Designing a minibinder against a Nocardioides HNH motif protein

The target is a protein from Nocardioides that contains an HNH endonuclease signature motif, and the sequence used here may be just one domain of it. The binding site centres on its N-terminal strand, with a nearby helix and several loops alongside. All the structures and binding outcomes described here were computed, and none was measured.

Target sequence: MRVTKVIDLNQPVSVDRYEVGARMALRATLREPTCVFPWCSRPARQCDKDHCTPYAEGGGTCDHNLAPLCRRHHRLKTHTAWTYERLPLDIGWRWTDPHGMRYLRDHHGTRPLSMTTFPERPPLEAA

Starting minibinder, 92 residues long: QNKSENLILRFGPGGDVLRITAILATKKGVIAKVMIAFIVEDSEDEYAKKSEKLIKKYVKKMRKALKKGSAKKLKRASKKLVKESEELLKQQ

Predicted starting complex, target first:
């Protein structure tokens, strides 16, 4: 394979506006090559770039707050009680459906999680 | 040292993007993370060979930095990979 372009994703980009420009859209595509909705594989190039934390709620237009969602799943998330969050270390996404069911989306795919109403407990300390 | 998959190379669905992610973490949290994306195409020419050799070189250095727990060496390897990739692109 031959490299035609290199992008350093270590230097996050942020803009003080709502609109996602072409540069940030490309970077979001490179961070997540597919729609991040559970079981979706639509290429990120064909996706809207969604604010994980909504802009109206103080979510920035910045690399770590943008994720690709295809048009169908972007509209679904906007018009329903689906929510999602980026996991620590950018290792995946946790989705919560309108009934409180949770799903892990990562590089292995999508799997259901148990429904929880409480934060995960810390592991028991090794004793 | 609490994570098993500290360095990940992944192609996107079209095969034209290669992403490299390396994470240095302790039980207290992430202390360093690097992420680089490459746009790639099929080729067997000299630049393709040079590209692959360059990536292999710095993936090896990143693994070494992760084993040593050195955030400084990890970030240096990442920056050098970007810089040398940019230099190789200028030769094309």
């Amino acid at each position: 394979m031959r490299v035609t372009k290199v992008i350093d994703l270590n230097q996050p980009v942020s803009v003080d506006r709502y609109e996602v420009g072409a540069r940030m859209a490309l970077r979001a595509t490179l961070r997540e090559p597919t729609c991040v909705f559970p079981w979706c594989s639509r290429p990120a190039r064909q996706c809207d770039k969604d604010h994980c934390t909504p802009y109206a709620e103080g979510g920035g237009t910045c690399d770590h707050n943008l994720a690709p969602l295809c048009r169908r799943h972007h509209r679904l998330k906007t018009h329903t009680a689906w929510t999602y969050e980026r996991l620590p270390l950018d290792i995946g996404w946790r989705w919560t459906d309108p009934h409180g069911m949770r799903y892990l989306r990562d590089h292995h795919g999508t799997r259901p999680l148990s429904m929880t109403t409480f934060p995960e407990r810390p592991p028991l300390e090794a004793a | 040292q609490n994570k098993s998959e500290n360095l990940i190379l992944r192609f996107g669905p079209g095969g034209d993007v290669l992403r490299i992610t390396a994470i240095l973490a302790t039980k207290k949290g992430v202390i360093a993370k690097v992420m680089i994306a490459f746009i790639v195409e099929d080729s067997e020419d000299e630049y393709a060979k040079k590209s692959e050799k360059l990536i292999k070189k710095y993936v090896k250095k990143m693994r070494k930095a992760l084993k040593k727990g050195s955030a400084k060496k990890l970030k240096r390897a990442s920056k050098k990979l970007v810089k040398e990739s940019e230099e190789l692109l200028k030769q094309q």

In the starting model, the binder's third strand, from Met35 to Glu41, paired through backbone hydrogen bonds with the target's Arg2 to Leu9. The binder's first helix covered target Met1 to Val3, and its second ran along Val3 to Asn10. Each variant was compared with the reference, meaning the best design so far, which at first was this one. Substitutions always refer to the binder.

Ala37Lys produced a large predicted loss. Ala37, in the pairing strand, had made a backbone hydrogen bond with target Ile7 and rested against target Leu30. With lysine there was no reliable model of the complex, so the cause can only be inferred: a long, charged side chain probably could not fit this tight, nonpolar spot.

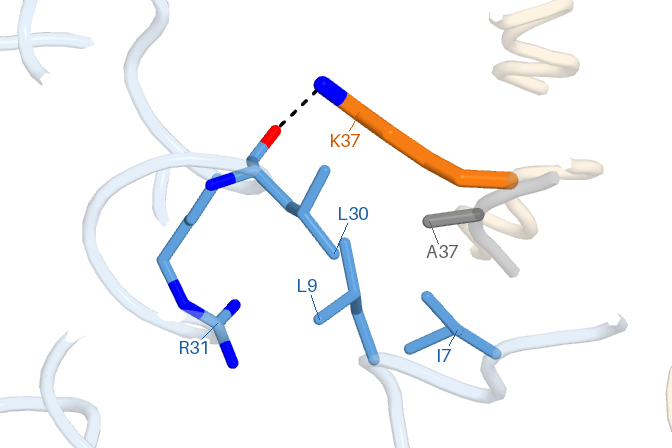
Ala37Lys near target Ile7, Leu9, Leu30 and Arg31, with the old side chain in gray, the new one in orange and target residues in blue. Each close-up shows one of several predicted models, with close polar atoms joined by dashes; a bond that most other predictions lack is treated as absent in the text.

Tyr47Glu left predicted binding about the same. This first-helix position lay against target Arg2 with either side chain. An acid might seem a natural partner for arginine, but it formed no salt bridge, and the existing one from binder Asp45 disappeared.

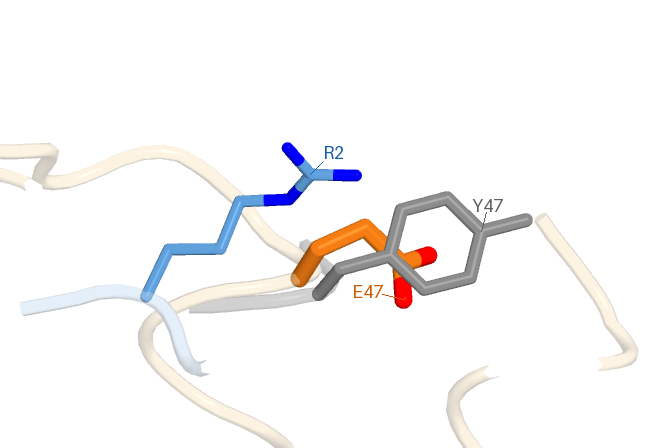
Tyr47Glu beside target Arg2, with the old binder laid onto the new pose.

Lys33Gln + Ile36Val + Ile39Met made little difference to the prediction. In the third strand, Gln33 replaced a salt bridge to target Asp90 with a hydrogen bond, and position 36 stayed at the fringe of the interface. Met39 no longer packed against target Ile7 but kept the backbone bonds to Thr4 and Lys5, which may have mattered more.

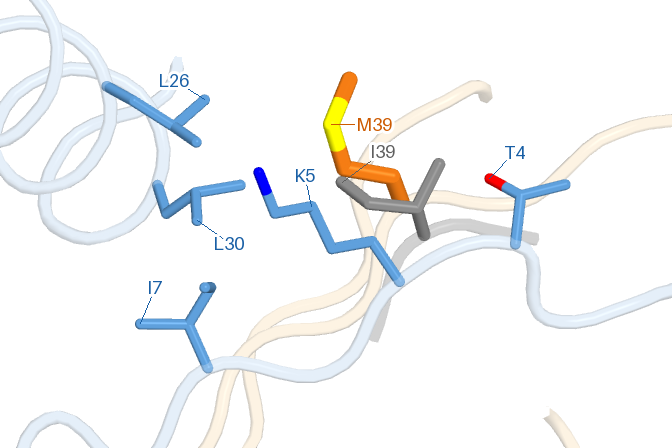
Ile39Met with target Thr4, Lys5, Ile7, Leu26 and Leu30.

With Ala37Leu + Glu41Asp + Glu86Lys + Gln92Gly, the predicted loss was large, and the binder could not be placed with confidence. Glu41 had formed a salt bridge with target Arg2, Glu86 had touched target Val6, and Gln92 had been peripheral. No substitution was isolated, but Leu37 was a suspect: although nonpolar, it may have been too bulky beside target Leu30.

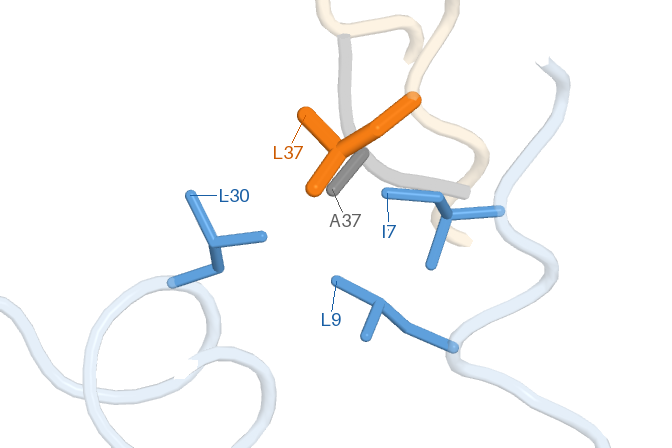
Ala37Leu near target Ile7, Leu9 and Leu30.

Met35His + Ser85Thr + Leu89Met was neutral in the prediction. His35 still paired with target Leu9 and lay against Leu9 and Arg31, though its backbone bond to Asn10 was gone. On the second helix, Thr85 picked up contact with target Val3 as Met89 gave it up. Binder Ser51 and Ser78 also lost their hydrogen bonds to the target, apparently at little net cost.

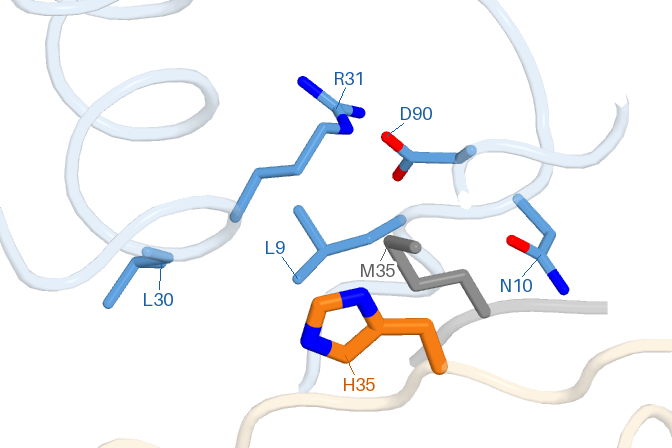
Met35His among target Leu9, Asn10, Leu30, Arg31 and Asp90.

Ala48Leu brought no clear predicted change. Like alanine, leucine sat in the first helix against target Met1 and Arg2, but neighbouring binder residues Asp45, Tyr47 and Ser51 lost contacts. The extra bulk may have nudged the helix, offsetting any better packing.

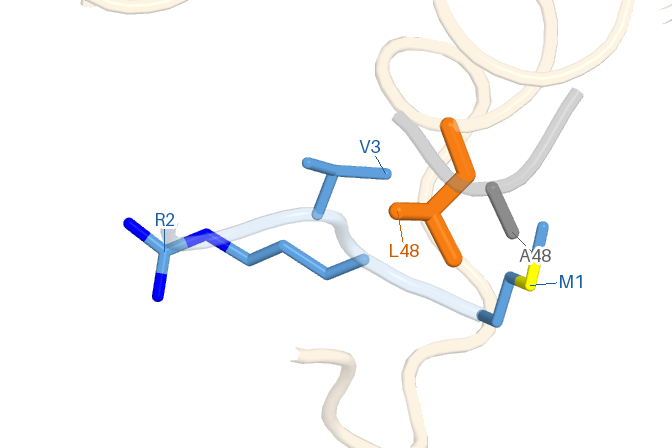
Ala48Leu next to target Met1, Arg2 and Val3.

After Phe38Tyr, predicted binding held steady. Both rings reached from the pairing strand to target Val3 and Val6. The added hydroxyl found no hydrogen-bond partner on the target, which suggests that the ring did the work.

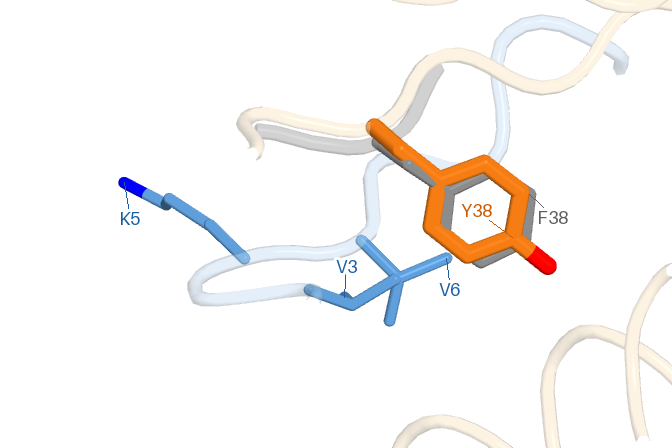
Phe38Tyr with target Val3, Lys5 and Val6.

Val34Asn + Val82Ile + Glu86Val came out level with the reference in the prediction. Asn34, in the third strand, made closer contact with target Asn10, while binder Ser78 lost its hydrogen bond to that residue. On the second helix, Ile82 kept the contact with target Asp8, and the shorter Val86 only grazed target Val6.

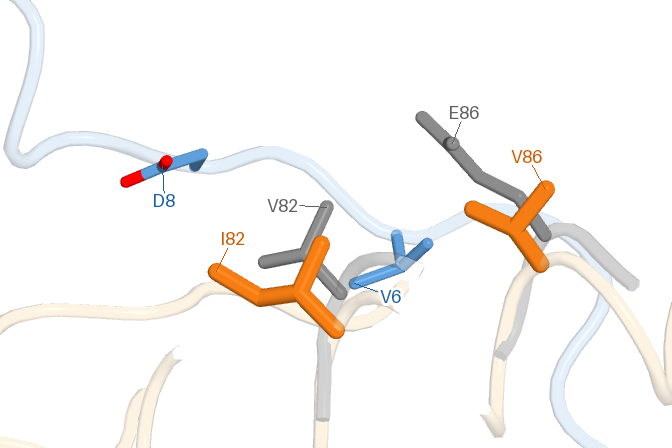
Val82Ile and Glu86Val facing target Val6 and Asp8.

Arg19Ile + Ala37Lys + Glu52Asp led to a large predicted loss, with no dependable binding geometry. Arg19 in the second strand and Glu52 in the first helix had hydrogen-bonded to the backbone of target Arg31 and Met1, respectively. Since Ala37Lys had done similar damage alone, the result said little about the other two.

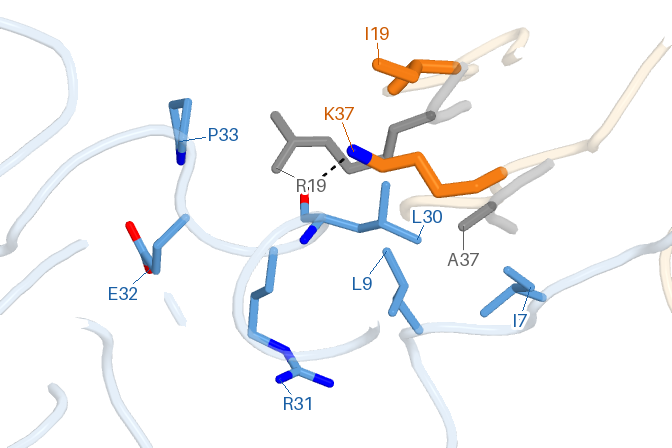
Ala37Lys and Arg19Ile near target Ile7, Leu9 and Leu30 to Pro33.

For Ala37Asn + Asp45Asn + Ala48Ile + Val82Ala, the prediction was a large loss, and the binder's placement was uncertain. The substitutions removed a charge that had paired with target Arg2 and altered side chains that had touched target Met1, Asp8 and Leu30. Blame could not be assigned, but lysine, leucine and asparagine at 37 had now all accompanied the same result, pointing to size as the common problem.

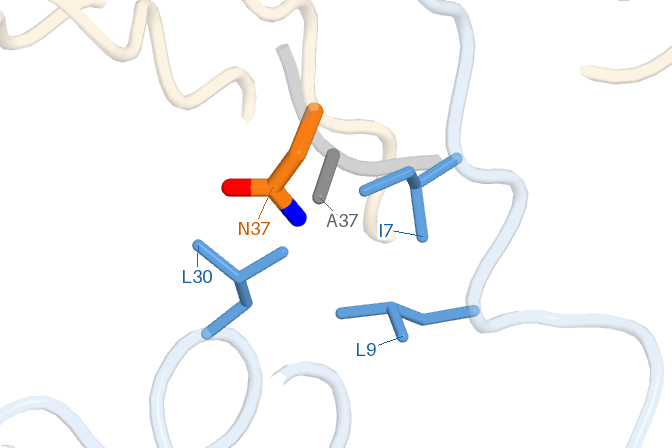
Ala37Asn near target Ile7, Leu9 and Leu30.

Glu5His + Ile23Ala + Glu41Lys + Leu89Thr left the prediction essentially unchanged. Positions 5 and 23 lost their faint contacts with the target, and Thr89 no longer reached target Lys5. Lys41 turned a salt bridge with target Arg2 into a meeting of like charges but kept its backbone bond. New contacts to Arg2 from binder Ser51 and Gln92 may have compensated.

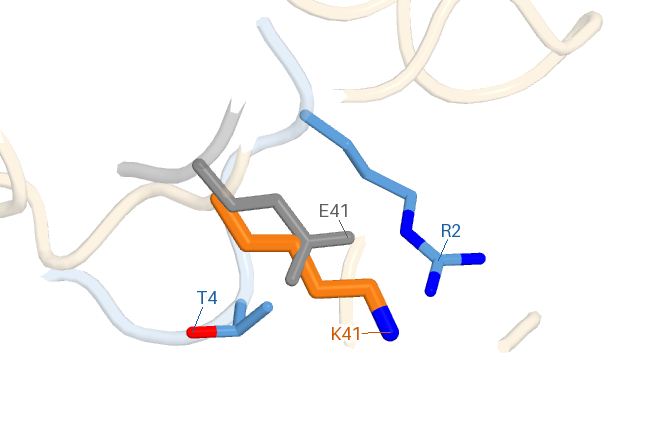
Glu41Lys beside target Arg2 and Thr4.

Phe11Trp gave neither a predicted gain nor a loss. This first-strand position touched target Met1 before and after, and the larger ring found no additional partner.

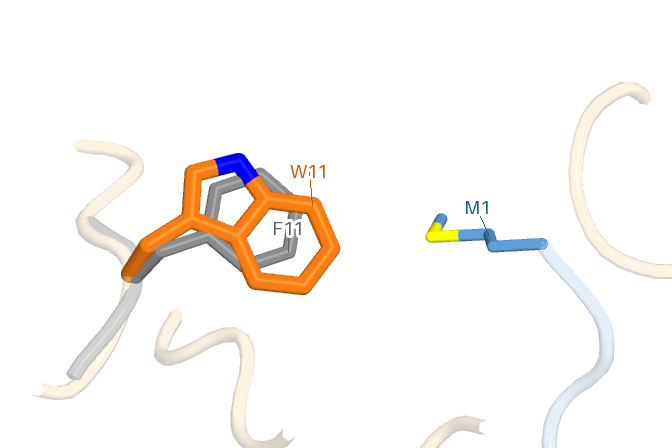
Phe11Trp beside target Met1, with the old binder laid onto the new pose.

Arg10Gln + Ser85Glu + Leu89Tyr roughly matched the reference in predicted binding. Position 10, in the first strand, still just brushed target His107. Glu85 stayed against target Val6, and Tyr89 exchanged contact with target Val3 for Val6. This end of the second helix seemed to accept quite varied chemistry.

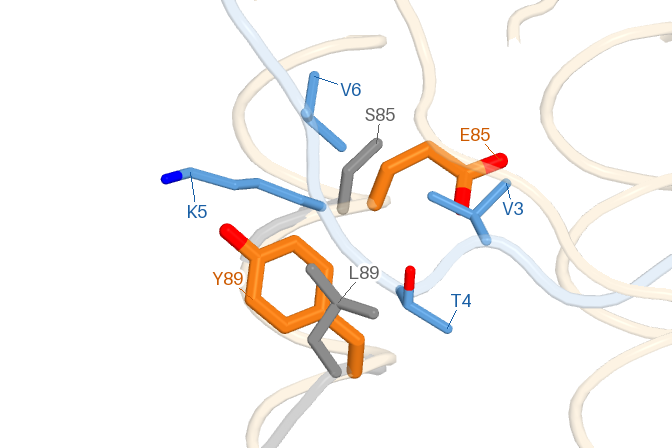
Leu89Tyr and Ser85Glu along target Val3 to Val6.

Arg10Lys + Ile39Leu + Asp45Tyr + Gln92Gly had no appreciable predicted effect. Leu39 reproduced isoleucine's backbone bonds and its packing on target Lys5 and Ile7, while positions 10 and 92 remained marginal. Tyr45 gave up the loop's salt bridge to target Arg2, and some nearby contacts to target Met1 and Val3 went too, so that bridge appeared dispensable.

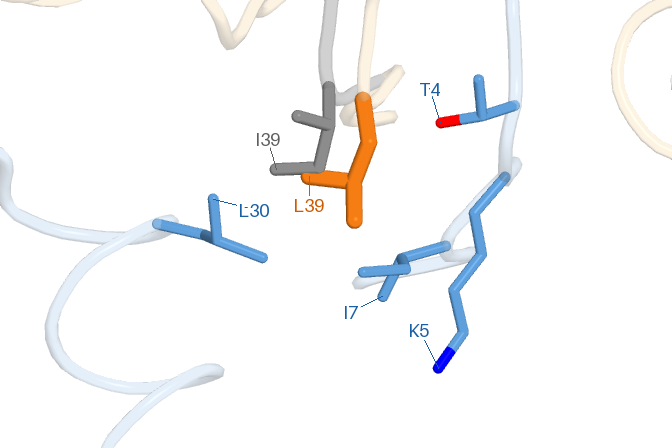
Ile39Leu with target Thr4, Lys5, Ile7 and Leu30.

Predicted binding for Glu5Gly + Arg19Pro + Met35Glu was about unchanged. Gly5 lost a glancing contact with target His108, and Pro19 could not make arginine's hydrogen bond to the backbone of target Arg31. Glu35 kept methionine's contacts and added a salt bridge to Arg31, so the effects may have cancelled. None of the variants up to this point had been carried forward.

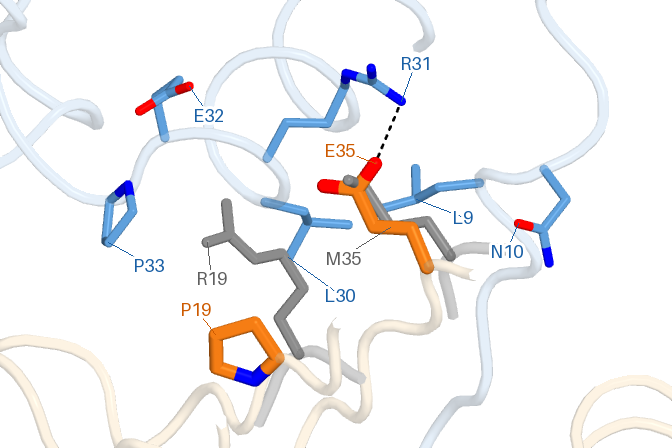
Met35Glu and Arg19Pro near target Leu9, Asn10 and Leu30 to Pro33.

Val40Ile + Glu41Lys + Asp42Glu + Glu86Lys gave a predicted gain and became the reference. Ile40, in the pairing strand, kept valine's packing on target Met1 and Val3 and also reached Arg2. Lys41 lay against Arg2 despite their like charges, Glu42 had no stable target contact, and Lys86 still touched target Val6. Binder Arg19 also gained contact with target Pro33. Fuller packing by Ile40 is a plausible explanation, but it was not tested alone.

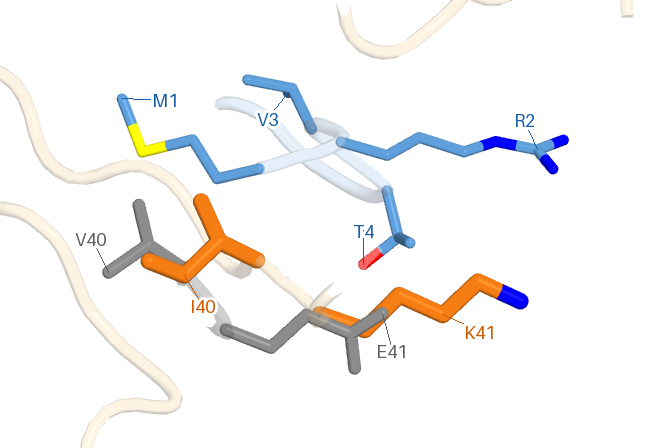
Glu41Lys and Val40Ile along target Met1 to Thr4.

Lys27Ala yielded a predicted gain and was carried into the reference. Neither side chain at this loop position made lasting contact with the target. Elsewhere, binder Ile23 came to rest on target His107, while binder Arg19, Val30 and Lys33 each lost an interaction. These shifts did not explain the gain.

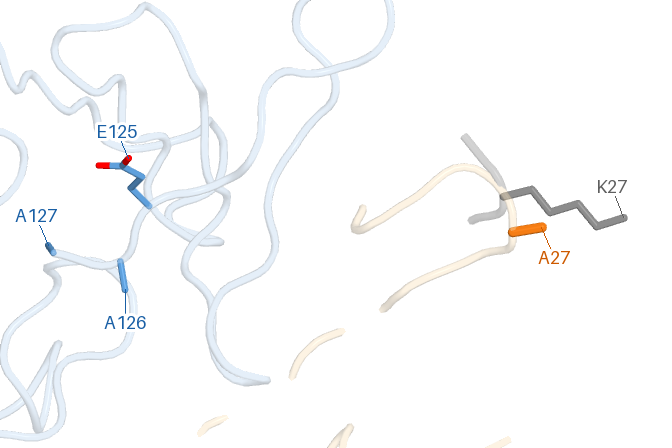
Lys27Ala with target Glu125, Ala126 and Ala127.

Lys41Glu + Asp45Ala + Ser85Gly resulted in a predicted loss and was not kept. Glu41 restored its salt bridge to target Arg2, but Ala45 removed the loop's bridge and Gly85 largely let go of target Val6. Binder Arg19, Ile23 and Ala48 lost packing as well. Other replacements at 45 and 85 had been tolerated, so glycine's lack of a side chain and poor helix propensity may have contributed, although the substitutions could not be separated.

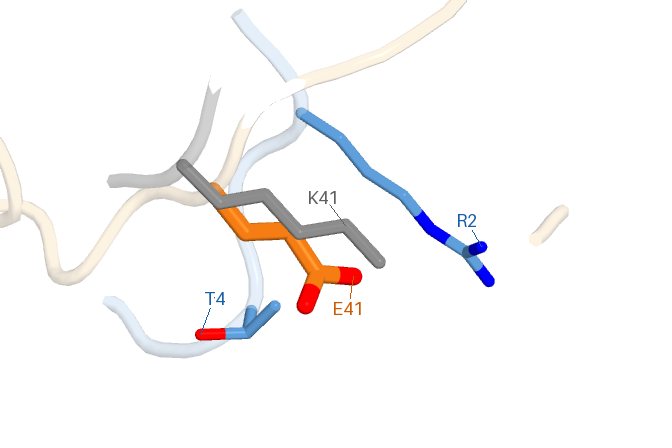
Lys41Glu beside target Arg2 and Thr4.

Lys3Glu + Leu7Ile + Ala27Lys delivered a predicted gain and replaced the reference. Loop positions 3 and 27 had no persistent target contact before or after. In the first strand, Ile7 packed against target His107, which leucine had not done, taking over from binder Ile23. Binder Arg19 and Val30 regained their contacts with target Arg31 and Leu89. The branched, strand-favoring isoleucine may have helped, but it was not isolated. Since lysine returned at 27, alanine there was not required for a gain.

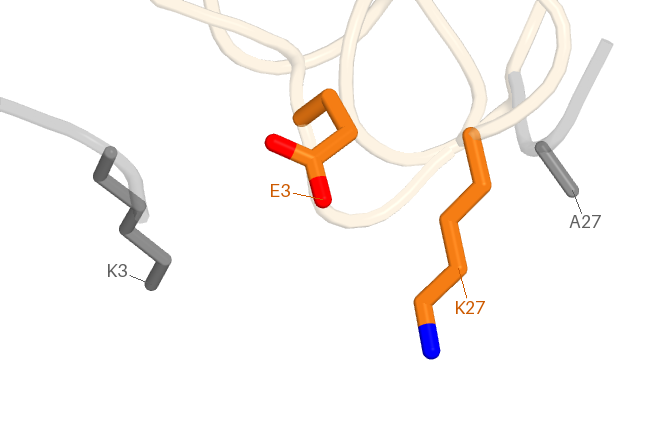
Lys3Glu and Ala27Lys, with the old binder laid onto the new pose and no target residue close enough to draw.

That variant was the best overall, with a confidently modelled interface and a large predicted gain over the start. It carried Lys3Glu + Leu7Ile + Val40Ile + Glu41Lys + Asp42Glu + Glu86Lys.

Final sequence: QNESENIILRFGPGGDVLRITAILATKKGVIAKVMIAFIIKESEDEYAKKSEKLIKKYVKKMRKALKKGSAKKLKRASKKLVKESKELLKQQ

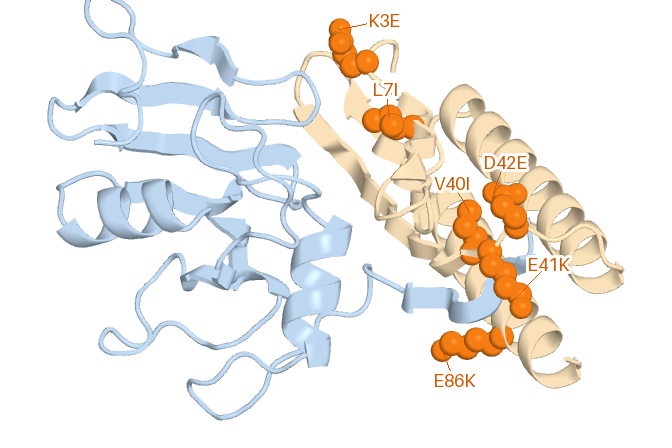
The whole final complex, with the target in pale blue, the binder in pale orange and side chains that differ from the start as orange spheres.

The predictions favor a binder that pairs with the target's N-terminal strand through the backbone of positions 35, 37, 39 and 41. They favor alanine at 37, against target Leu30, an aromatic ring at 38 over target Val3 and Val6, and a nonpolar side chain at 39. Position 35 accepted methionine, histidine or glutamate. Isoleucine at 40, covering target Met1 to Val3, and at 7, against target His107, each arrived with a predicted gain, though alongside other substitutions.

The flanking helices tolerated varied side chains, and added bulk at 11 or 48 brought no predicted benefit. Individual salt bridges to target Arg2 and Asp90 looked optional, and the best design even placed lysine beside Arg2. The predictions give some reason to be wary of glycine at 85, but what they most clearly advise against is a larger side chain at 37.